The target is a Clostridium protein, the Immunity protein 40 domain-containing protein.

Target sequence: MSIHCRINLPDNFPKELIDISKSLKNIGVLELAWNKENSIKVIDFLNENNYLILGGDVYKVIDGELNSTCDSWYFSGDKFKSSQELLYESRNRAIEYINKYHKMNGQDYYYSIVFILSK

Starting minibinder sequence: MKVIARLTVKITHKGKTYTYELEISDEGNAPSIKFISADKDDALAPDIRNRIKTRVALAYYQGDLEAAEESVVTNLKAMDPGFEVEAELELF

In silico complex, binder last:
Amino acid sequence: MSIHCRINLPDNFPKELIDISKSLKNIGVLELAWNKENSIKVIDFLNENNYLILGGDVYKVIDGELNSTCDSWYFSGDKFKSSQELLYESRNRAIEYINKYHKMNGQDYYYSIVFILSK
Amino acid sequence: MKVIARLTVKITHKGKTYTYELEISDEGNAPSIKFISADKDDALAPDIRNRIKTRVALAYYQGDLEAAEESVVTNLKAMDPGFEVEAELELF
């Protein structure tokens, strides 16, 4: 049973990725977050289904619970780029950020992802 | 480039109020989001700006820019329980 039924996931979103997520509902946010490895799988799934990756937020696990950090990323679009170029770049921006964050800070972090279906 | 909205966000933390004011323009394939004020005293400003921009961009792509106000407030309050957050969206 999913307590995140207001979260705007695609109908074909993999259930196993939902099952391994952490809910942010306890801090008032109707979003899911994933560790580094699984967040990349989520980003790839979304991007392959024509979702732009607009940005995301970083949370730290303390005593089994997510705590907000001050860290986040945002993908800036460009009016001179095609929709396909924006899709590609938004994925790369997100993955580069998450990989760098993980390399610098380690394994105790989860990443929420903000996305929207590309037109 | 046409400015279609302005969003003002105020965060009060430990008795000090930080103001983030931004203009949103429609640039065809993407929104342009520009902060029109700087607060050099806020070490968190880059990440706060990212959080604001992300929720504004989401609302823009959803075709419901009015949703940005509540989305931003909700996200920033979750960032730190000590934050008092106010936002005001003006559509043009």
């Amino acid at each position: 049973m999913s307590i995140h039924c207001r979260i705007n996931l695609p109908d074909n979103f993999p259930k196993e990725l939902i099952d391994i997520s952490k809910s942010l509902k306890n801090i008032g946010v109707l979003e899911l977050a994933w560790n580094k490895e699984n967040s990349i799988k989520v980003i790839d799934f979304l991007n392959e289904n024509n979702y732009l990756i607009l940005g995301g937020d970083v949370y730290k696990v303390i005593d089994g619970e997510l705590n907000s950090t001050c860290d986040s990323w945002y993908f800036s679009g460009d009016k001179f780029k095609s929709s396909q170029e924006l899709l590609y770049e938004s994925r790369n921006r997100a993955i580069e950020y998450i990989n760098k964050y993980h390399k610098m800070n380690g394994q105790d972090y989860y990443y929420s992802i903000v996305f929207i279906l590309s037109k | 480039m046409k400015v279609i909205a302005r969003l003002t966000v105020k965060i009060t933390h430990k008795g000090k109020t930080y103001t983030y004011e931004l203009e949103i323009s429609d640039e065809g394939n993407a929104p342009s989001i520009k902060f029109i004020s700087a607060d050099k005293d806020d070490a968190l400003a880059p990440d706060i700006r990212n959080r604001i921009k992300t929720r504004v961009a989401l609302a823009y792509y959803q075709g419901d820019l009015e949703a940005a106000e509540e989305s931003v407030v909700t996200n920033l309050k979750a960032m730190d329980p000590g934050f008092e957050v106010e936002a005001e969206l003006e559509l043009f």

Every structure here, and every gain, loss or tie in binding, is a computational estimate rather than a measurement.

In the binder's second helix, T74 grazes target G28 and A78 rests against target I27. Do T74→E and A78→G together compromise binding relative to the starting design?

No, they are a predicted improvement, and this variant becomes the baseline for further trials. E74 forms a salt bridge with target R6, lies against V29 and L30, and hydrogen-bonds to the L30 backbone, while G78 makes only glancing contact. Binder E70 also pairs with target R6, and binder L58 reaches target I7. The new charge pairing plausibly helps, though neither replacement is tested alone.

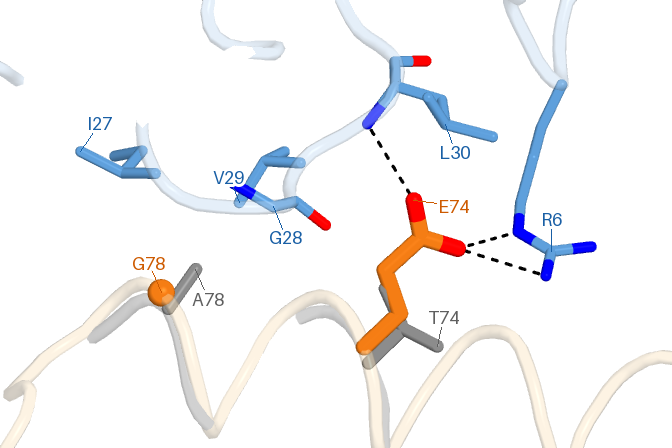
T74→E and A78→G near target R6 and I27 to L30, with old side chains gray, new ones orange and target residues blue. In every panel, a dashed line is a polar contact in that particular model; the text goes by what most predictions agree on, which may be fewer bonds.

In the binder's first helix, N50 hydrogen-bonds to the backbone of target S72 and touches W73 and Y74, while A57 skims target L54 and Y74. Suppose N50→W and A57→D are swapped in. Would that be an upgrade?

No, it is a large predicted downgrade, and no reliable bound arrangement emerges. Tryptophan may be too bulky here, or aspartate may sit poorly beside a hydrophobic surface.

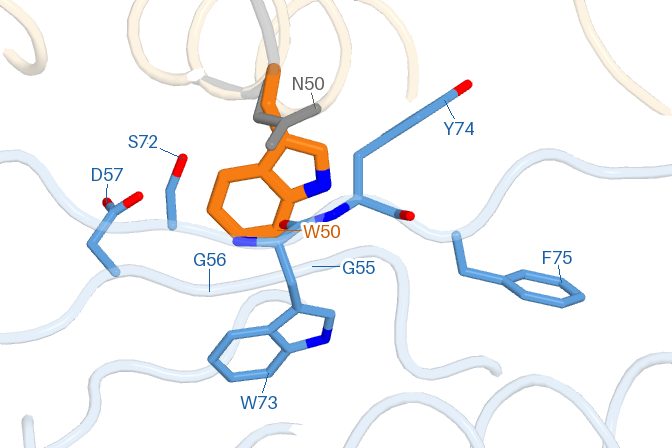
N50→W overlaid on the baseline pose, near target S72, W73 and Y74.

Binder S71 lies against target R6, and binder G78 brushes target I27, V29 and S68. Should the pair S71→Q and G78→Y be avoided?

Yes, predicted binding drops sharply. Q71 still meets target R6 and Y78 rests on target G28 and V29, but binder E70 loses its salt bridge, and binder D47 and E74 lose hydrogen bonds. The larger side chains may push the helix out of position.

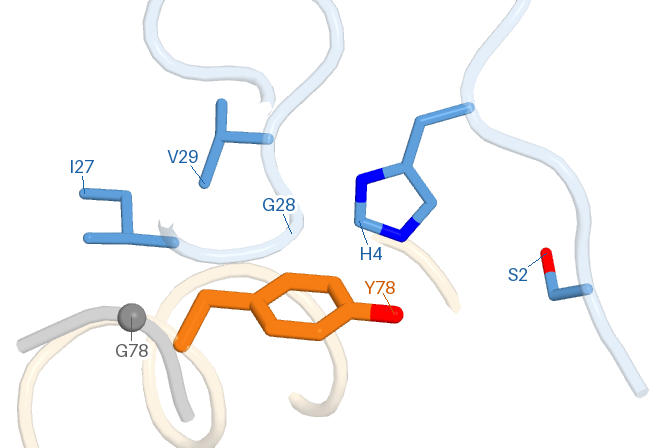
G78→Y beside target I27, G28 and V29.

Binder R55 forms salt bridges with target E31 and D57, while binder M79 touches target C70 and hydrogen-bonds through its backbone to S68. Judge the variant with R55→Y and M79→F: does binding drop?

Yes, it falls steeply in the prediction, and the binder cannot be placed with confidence. Tyrosine cannot supply a positive charge between two acids, a likely cause, although the rigid phenylalanine could also interfere.

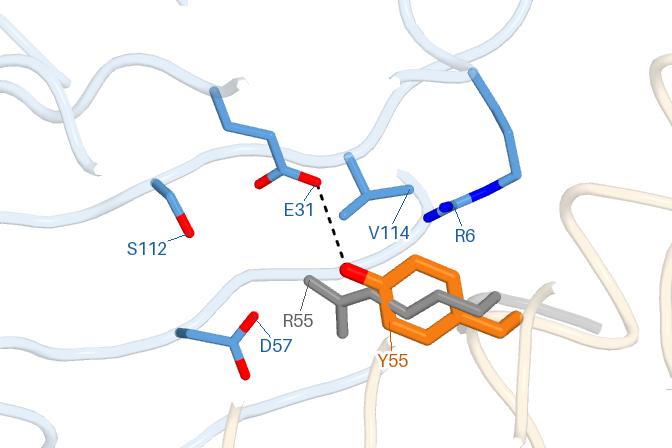
R55→Y with target R6, E31, D57 and V114.

Binder D47 hydrogen-bonds to target S72 and sits against C70 and the like-charged D71. If D47→E and R55→A, the latter at the arginine bridging target E31 and D57, were the only differences from the baseline, would binding remain the same?

No, it would be expected to decrease greatly, with no dependable pose to inspect. Both variants lacking R55 fare alike, which suggests the arginine matters, but each carries a second replacement.

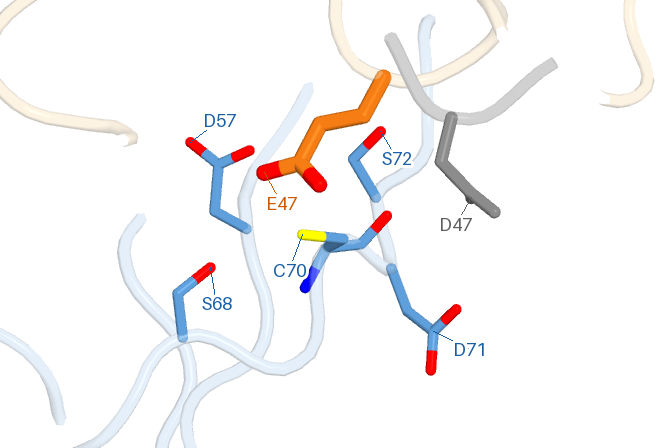
D47→E near target C70, D71 and S72.

Binder R51 pairs with target D57 and hydrogen-bonds to S68, and binder Y61 covers target L54 and I116. Do R51→V and Y61→R compromise binding relative to the baseline?

Yes, modelled binding suffers severely, and the binder's placement is uncertain. The pair removes a positive charge from an acidic site and adds one at a hydrophobic site, and either mismatch could be responsible.

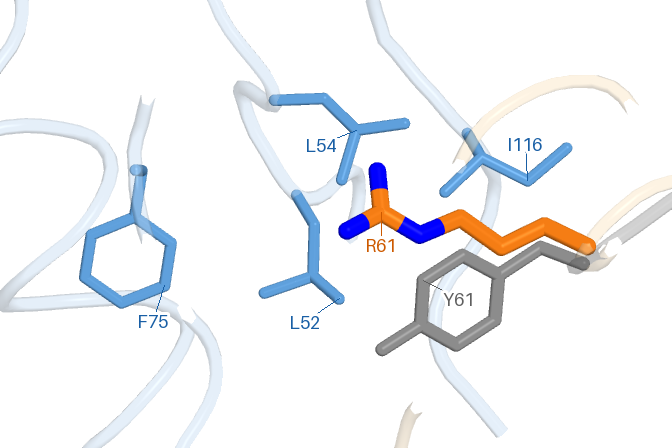
Y61→R overlaid on the baseline pose, near target L52, L54 and I116.

Binder L58 nestles among target I7, L54, V114 and I116, whereas binder G78 hardly reaches the target. Suppose L58→R and G78→A go in together. Is that an upgrade?

No, it is a predicted downgrade. A78 touches target I27 and V29, but R58 keeps only target L54 and V114, and binder E70 and E74 lose their links to target R6 and L30, respectively. A charged side chain probably suits this greasy patch less well than leucine, though the alanine may contribute.

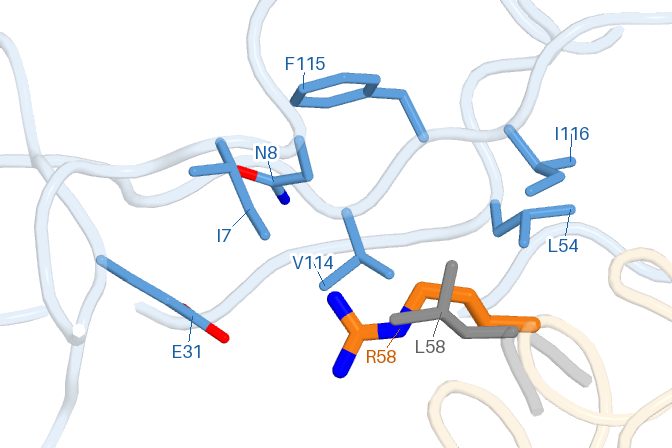
L58→R among target I7, L54, V114 and I116.

On the binder's third strand, I33 only just reaches target Y74. Should I33→M be avoided?

Not necessarily; it is computed to be neutral, and the baseline keeps isoleucine. Methionine settles against target Y74, and binder N29 gains a backbone hydrogen bond with target K79, but these additions apparently count for little.

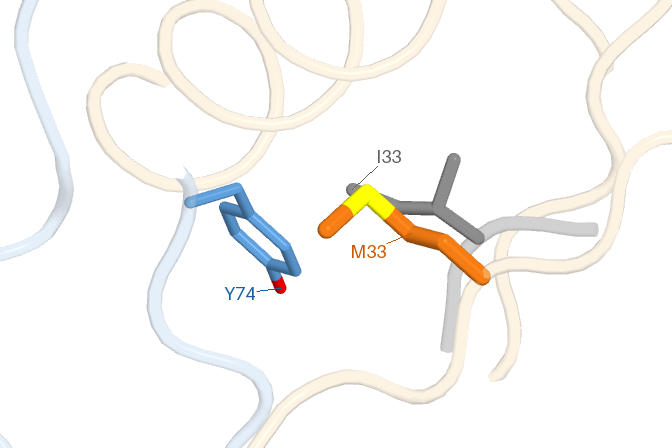
I33→M next to target Y74.

Binder E74 engages target R6, V29 and L30, and its neighbor N75 hydrogen-bonds to target D57. Judge the variant with E74→T and N75→Q: does binding drop?

Yes, predicted binding drops a long way. Both new side chains merely skim the target, and binder D47 and N50 lose hydrogen bonds to target S72. This fits a useful role for the glutamate, without separating its loss from the lengthening at position 75.

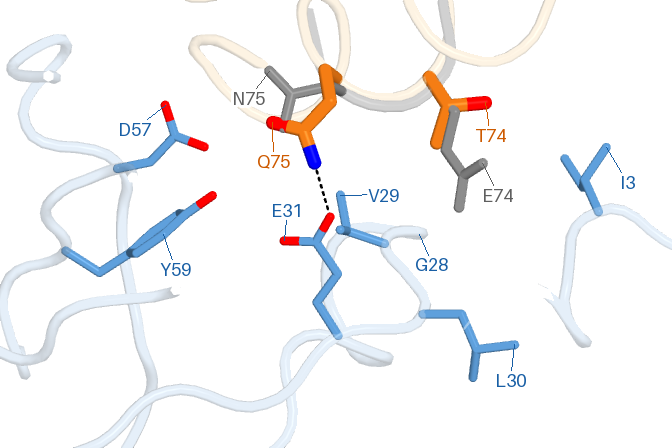
E74→T and N75→Q near target G28 to E31, D57 and Y59.

Binder R51 reaches from the first helix to target D57 and S68. If R51→N were the only difference from the baseline, would binding remain the same?

No, it is predicted to decrease. Asparagine hydrogen-bonds to target D57 but gives up the salt bridge and the bond to S68, and binder E74 loses hold of target L30. Position 51 seems to need length, positive charge or both.

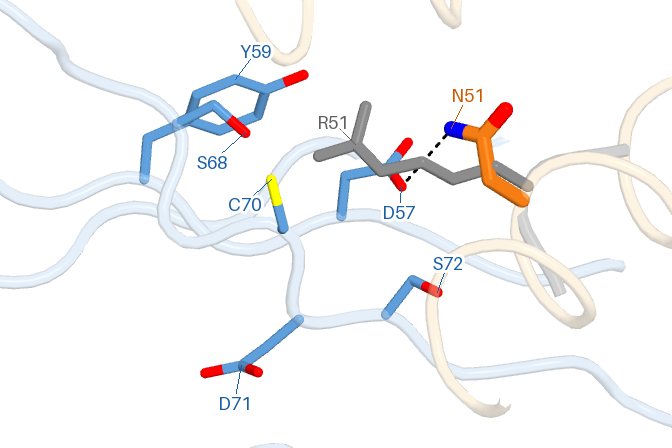
R51→N with target D57, S68 and S72.

Binder K53, also in the first helix, leans on target Y74. Does K53→R compromise binding relative to the baseline?

Yes, the computed binding is weaker. Arginine keeps both the charge and the contact with target Y74, while binder N50 parts from target W73. That small shift does not clearly explain the loss.

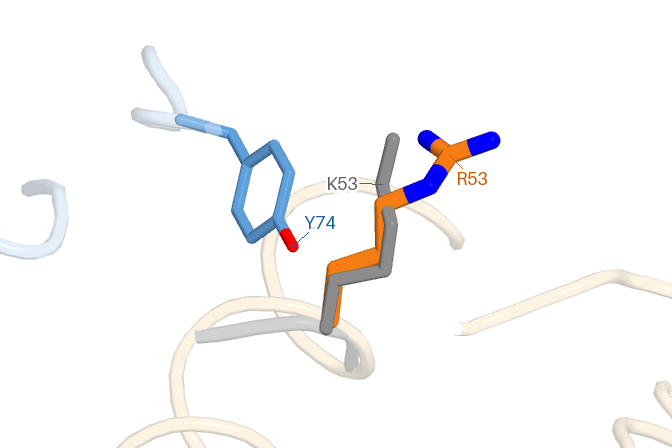
K53→R beside target Y74.

Binder S71 sits in the second helix against target R6. Suppose S71→A is swapped in alone. Would that be an upgrade?

Yes, it is a predicted upgrade, and A71 joins the baseline. Alanine still touches target R6, and the salt bridge from binder E70 disappears, so the contacts do not account for the gain. Alanine's preference for helices may help, though glutamine, also comfortable in helices, fares poorly here when paired with G78→Y.

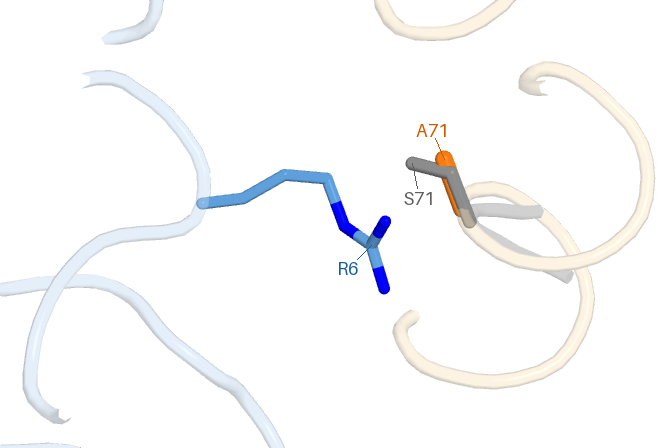
S71→A beside target R6.

In a binder loop, E27 forms a salt bridge with target K79, while binder D47 contacts target C70, D71 and S72. Should the pair E27→V and D47→N be avoided?

No, it boosts predicted binding, and both replacements carry forward. N47 adds hydrogen bonds to the backbone of target C70 and S72, V27 rests on target D78, and binder S32 hydrogen-bonds to that same aspartate. A neutral amide can donate hydrogen bonds and avoids repelling target D71, an appealing explanation, but the valine may share the credit.

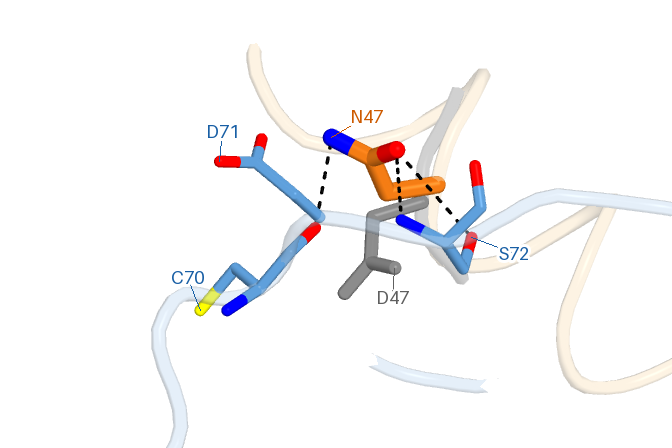
D47→N with target C70, D71 and S72.

Binder Y61 now spans target L52, L54 and I116. Judge the Y61→L variant: does binding drop?

Yes, it drops in the prediction. Leucine retains target L54 and I116 but misses L52, and binder V27, N29 and S32 lose contacts with target D78 or K81. Hydrophobic character alone seems insufficient without the ring's reach.

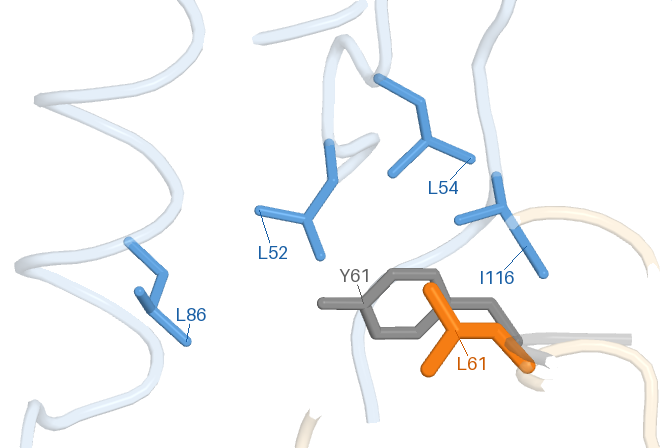
Y61→L among target L52, L54, L86 and I116.

Binder R51 still holds its salt bridge to target D57 and its hydrogen bond to S68. If R51→K were the only difference from the baseline, would binding remain the same?

Yes, it is expected to stay about level, so the baseline is unchanged. Lysine keeps the salt bridge and trades target S68 for contacts with C70 and S72. Set beside the asparagine result, this suggests that a long, positive side chain is what counts.

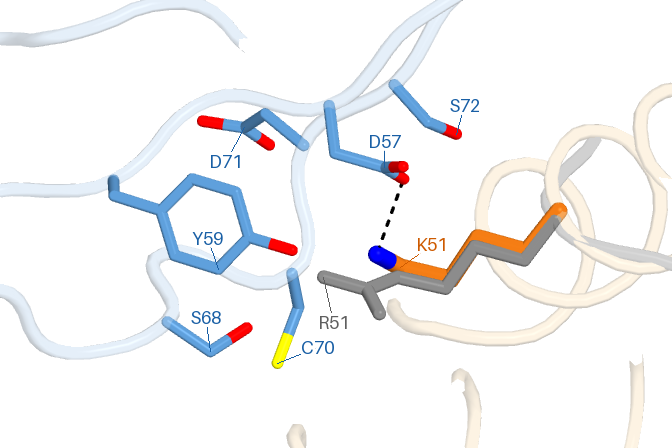
R51→K near target D57, S68, C70 and S72.

Binder R51 and N75 both engage target D57, through a salt bridge and a hydrogen bond respectively. Do R51→K and N75→I together compromise binding relative to the baseline?

No, they improve modelled binding and form the new baseline. K51 preserves the salt bridge, while I75 fits against target V29 and D57. Since the lysine alone is neutral, the gain probably comes from isoleucine, at least in this pairing, with nonpolar contact outweighing the lost hydrogen bond.

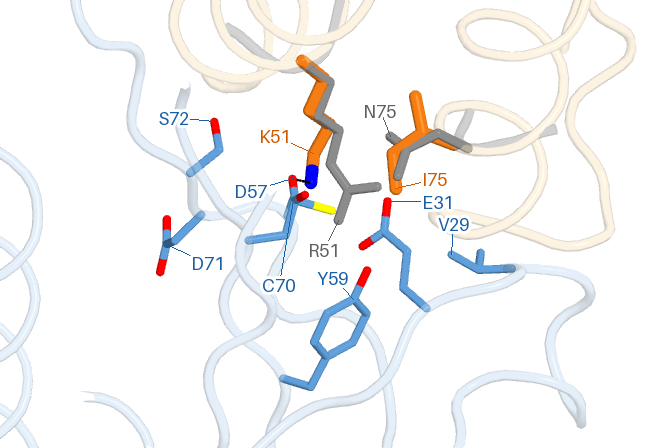
R51→K and N75→I with target V29, D57, C70 and S72.

Binder N50 bonds to the backbone of target S72 and touches W73 and Y74, and binder K51 pairs with target D57. Suppose N50→T and K51→N are swapped in. Would that be an upgrade?

No, it is a major predicted downgrade. T50 touches target S72 and W73 without the hydrogen bond, and N51 scarcely reaches target D57. Losing neighboring polar anchors together probably loosens the first helix.

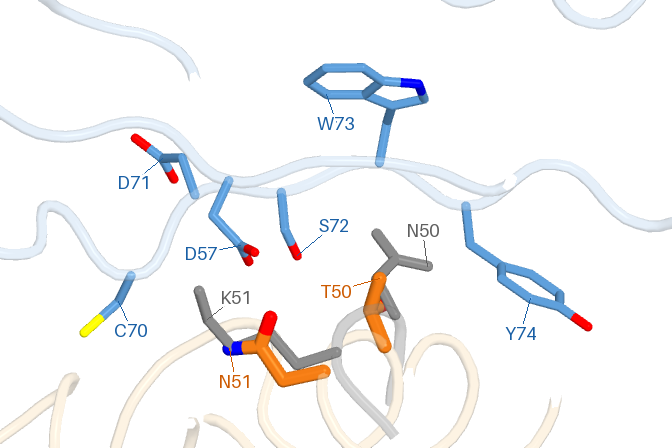
N50→T and K51→N near target D57 and C70 to Y74.

Binder D42 lies in a loop with no lasting target contact, and binder K53 rests on target Y74. Should the pair D42→L and K53→Q be avoided?

Yes, computed binding falls heavily. L42 makes no lasting contact either, and Q53 still meets target Y74, but binder L44 leaves target C70 and binder N47 loses hydrogen bonds to target D71 and the S72 backbone. The loop replacement might disturb the start of the helix, though this trial cannot assign blame.

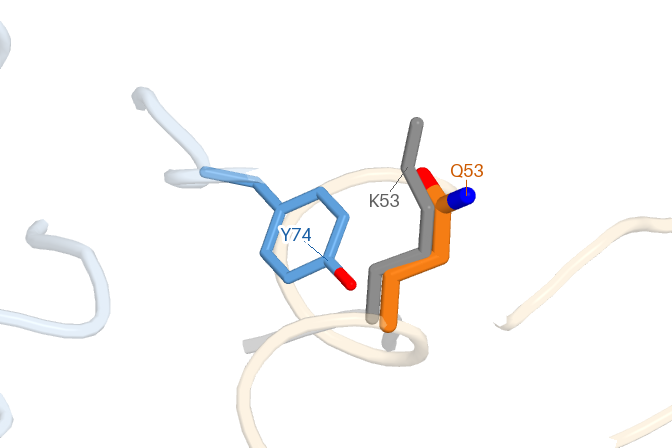
K53→Q beside target Y74.

Binder E70 pairs with target R6 again in the current baseline, and binder K53 touches target Y74. Judge the variant with K53→Q and E70→D: does binding drop?

No, predicted binding holds roughly steady, and the baseline stays as it is. Q53 keeps the contact with target Y74, while the shorter D70 loses the salt bridge, which therefore looks dispensable. Unless the two effects cancel, glutamine is tolerated at position 53, pointing to D42→L as the likelier problem in the previous trial.

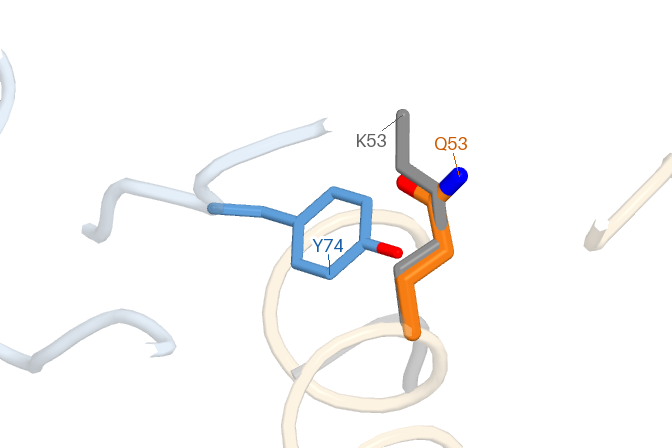
K53→Q and the neighboring target Y74.

The best design overall carries E27→V, D47→N, R51→K, S71→A, T74→E, N75→I and A78→G. It is predicted to bind far better than the starting design, with a confidently modelled interface.

Final sequence: MKVIARLTVKITHKGKTYTYELEISDVGNAPSIKFISADKDDALAPNIRNKIKTRVALAYYQGDLEAAEEAVVEILKGMDPGFEVEAELELF

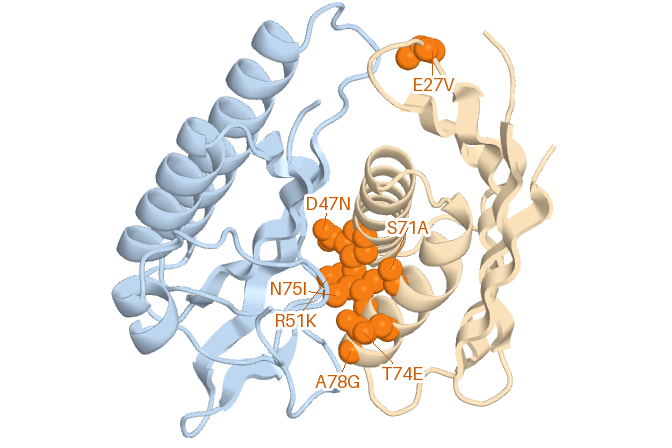
The whole final complex, with the target pale blue, the binder pale orange and side chains that differ from the start as orange spheres.

The predictions favor a binder whose first helix matches three kinds of target surface. For the acidic target residues E31 and D57, they favor long, positive side chains: lysine or arginine at binder position 51, and arginine at 55. Along target C70 to Y74, they favor neutral hydrogen-bonding groups, supplied by binder N47 and N50. Over the hydrophobic target residues I7, L52, L54, V114 and I116, the interface rests on binder T54, L58 and the broad ring of Y61.

On the second helix, the favored set is glutamate at 74 facing target R6 and L30, isoleucine at 75 against target V29, and small residues at 71 and 78. Binder V27 and S32 add contacts with target D78, while positions 33 and 70 appear more forgiving.

Taken singly, asparagine at binder position 51, arginine at 53 and leucine at 61 each weaken predicted binding. Less certainly, because the evidence comes from paired replacements, the predictions also argue against bulky rings at 50 or 78, charges facing the hydrophobic patch, removal of R55, and leucine in place of the loop residue D42.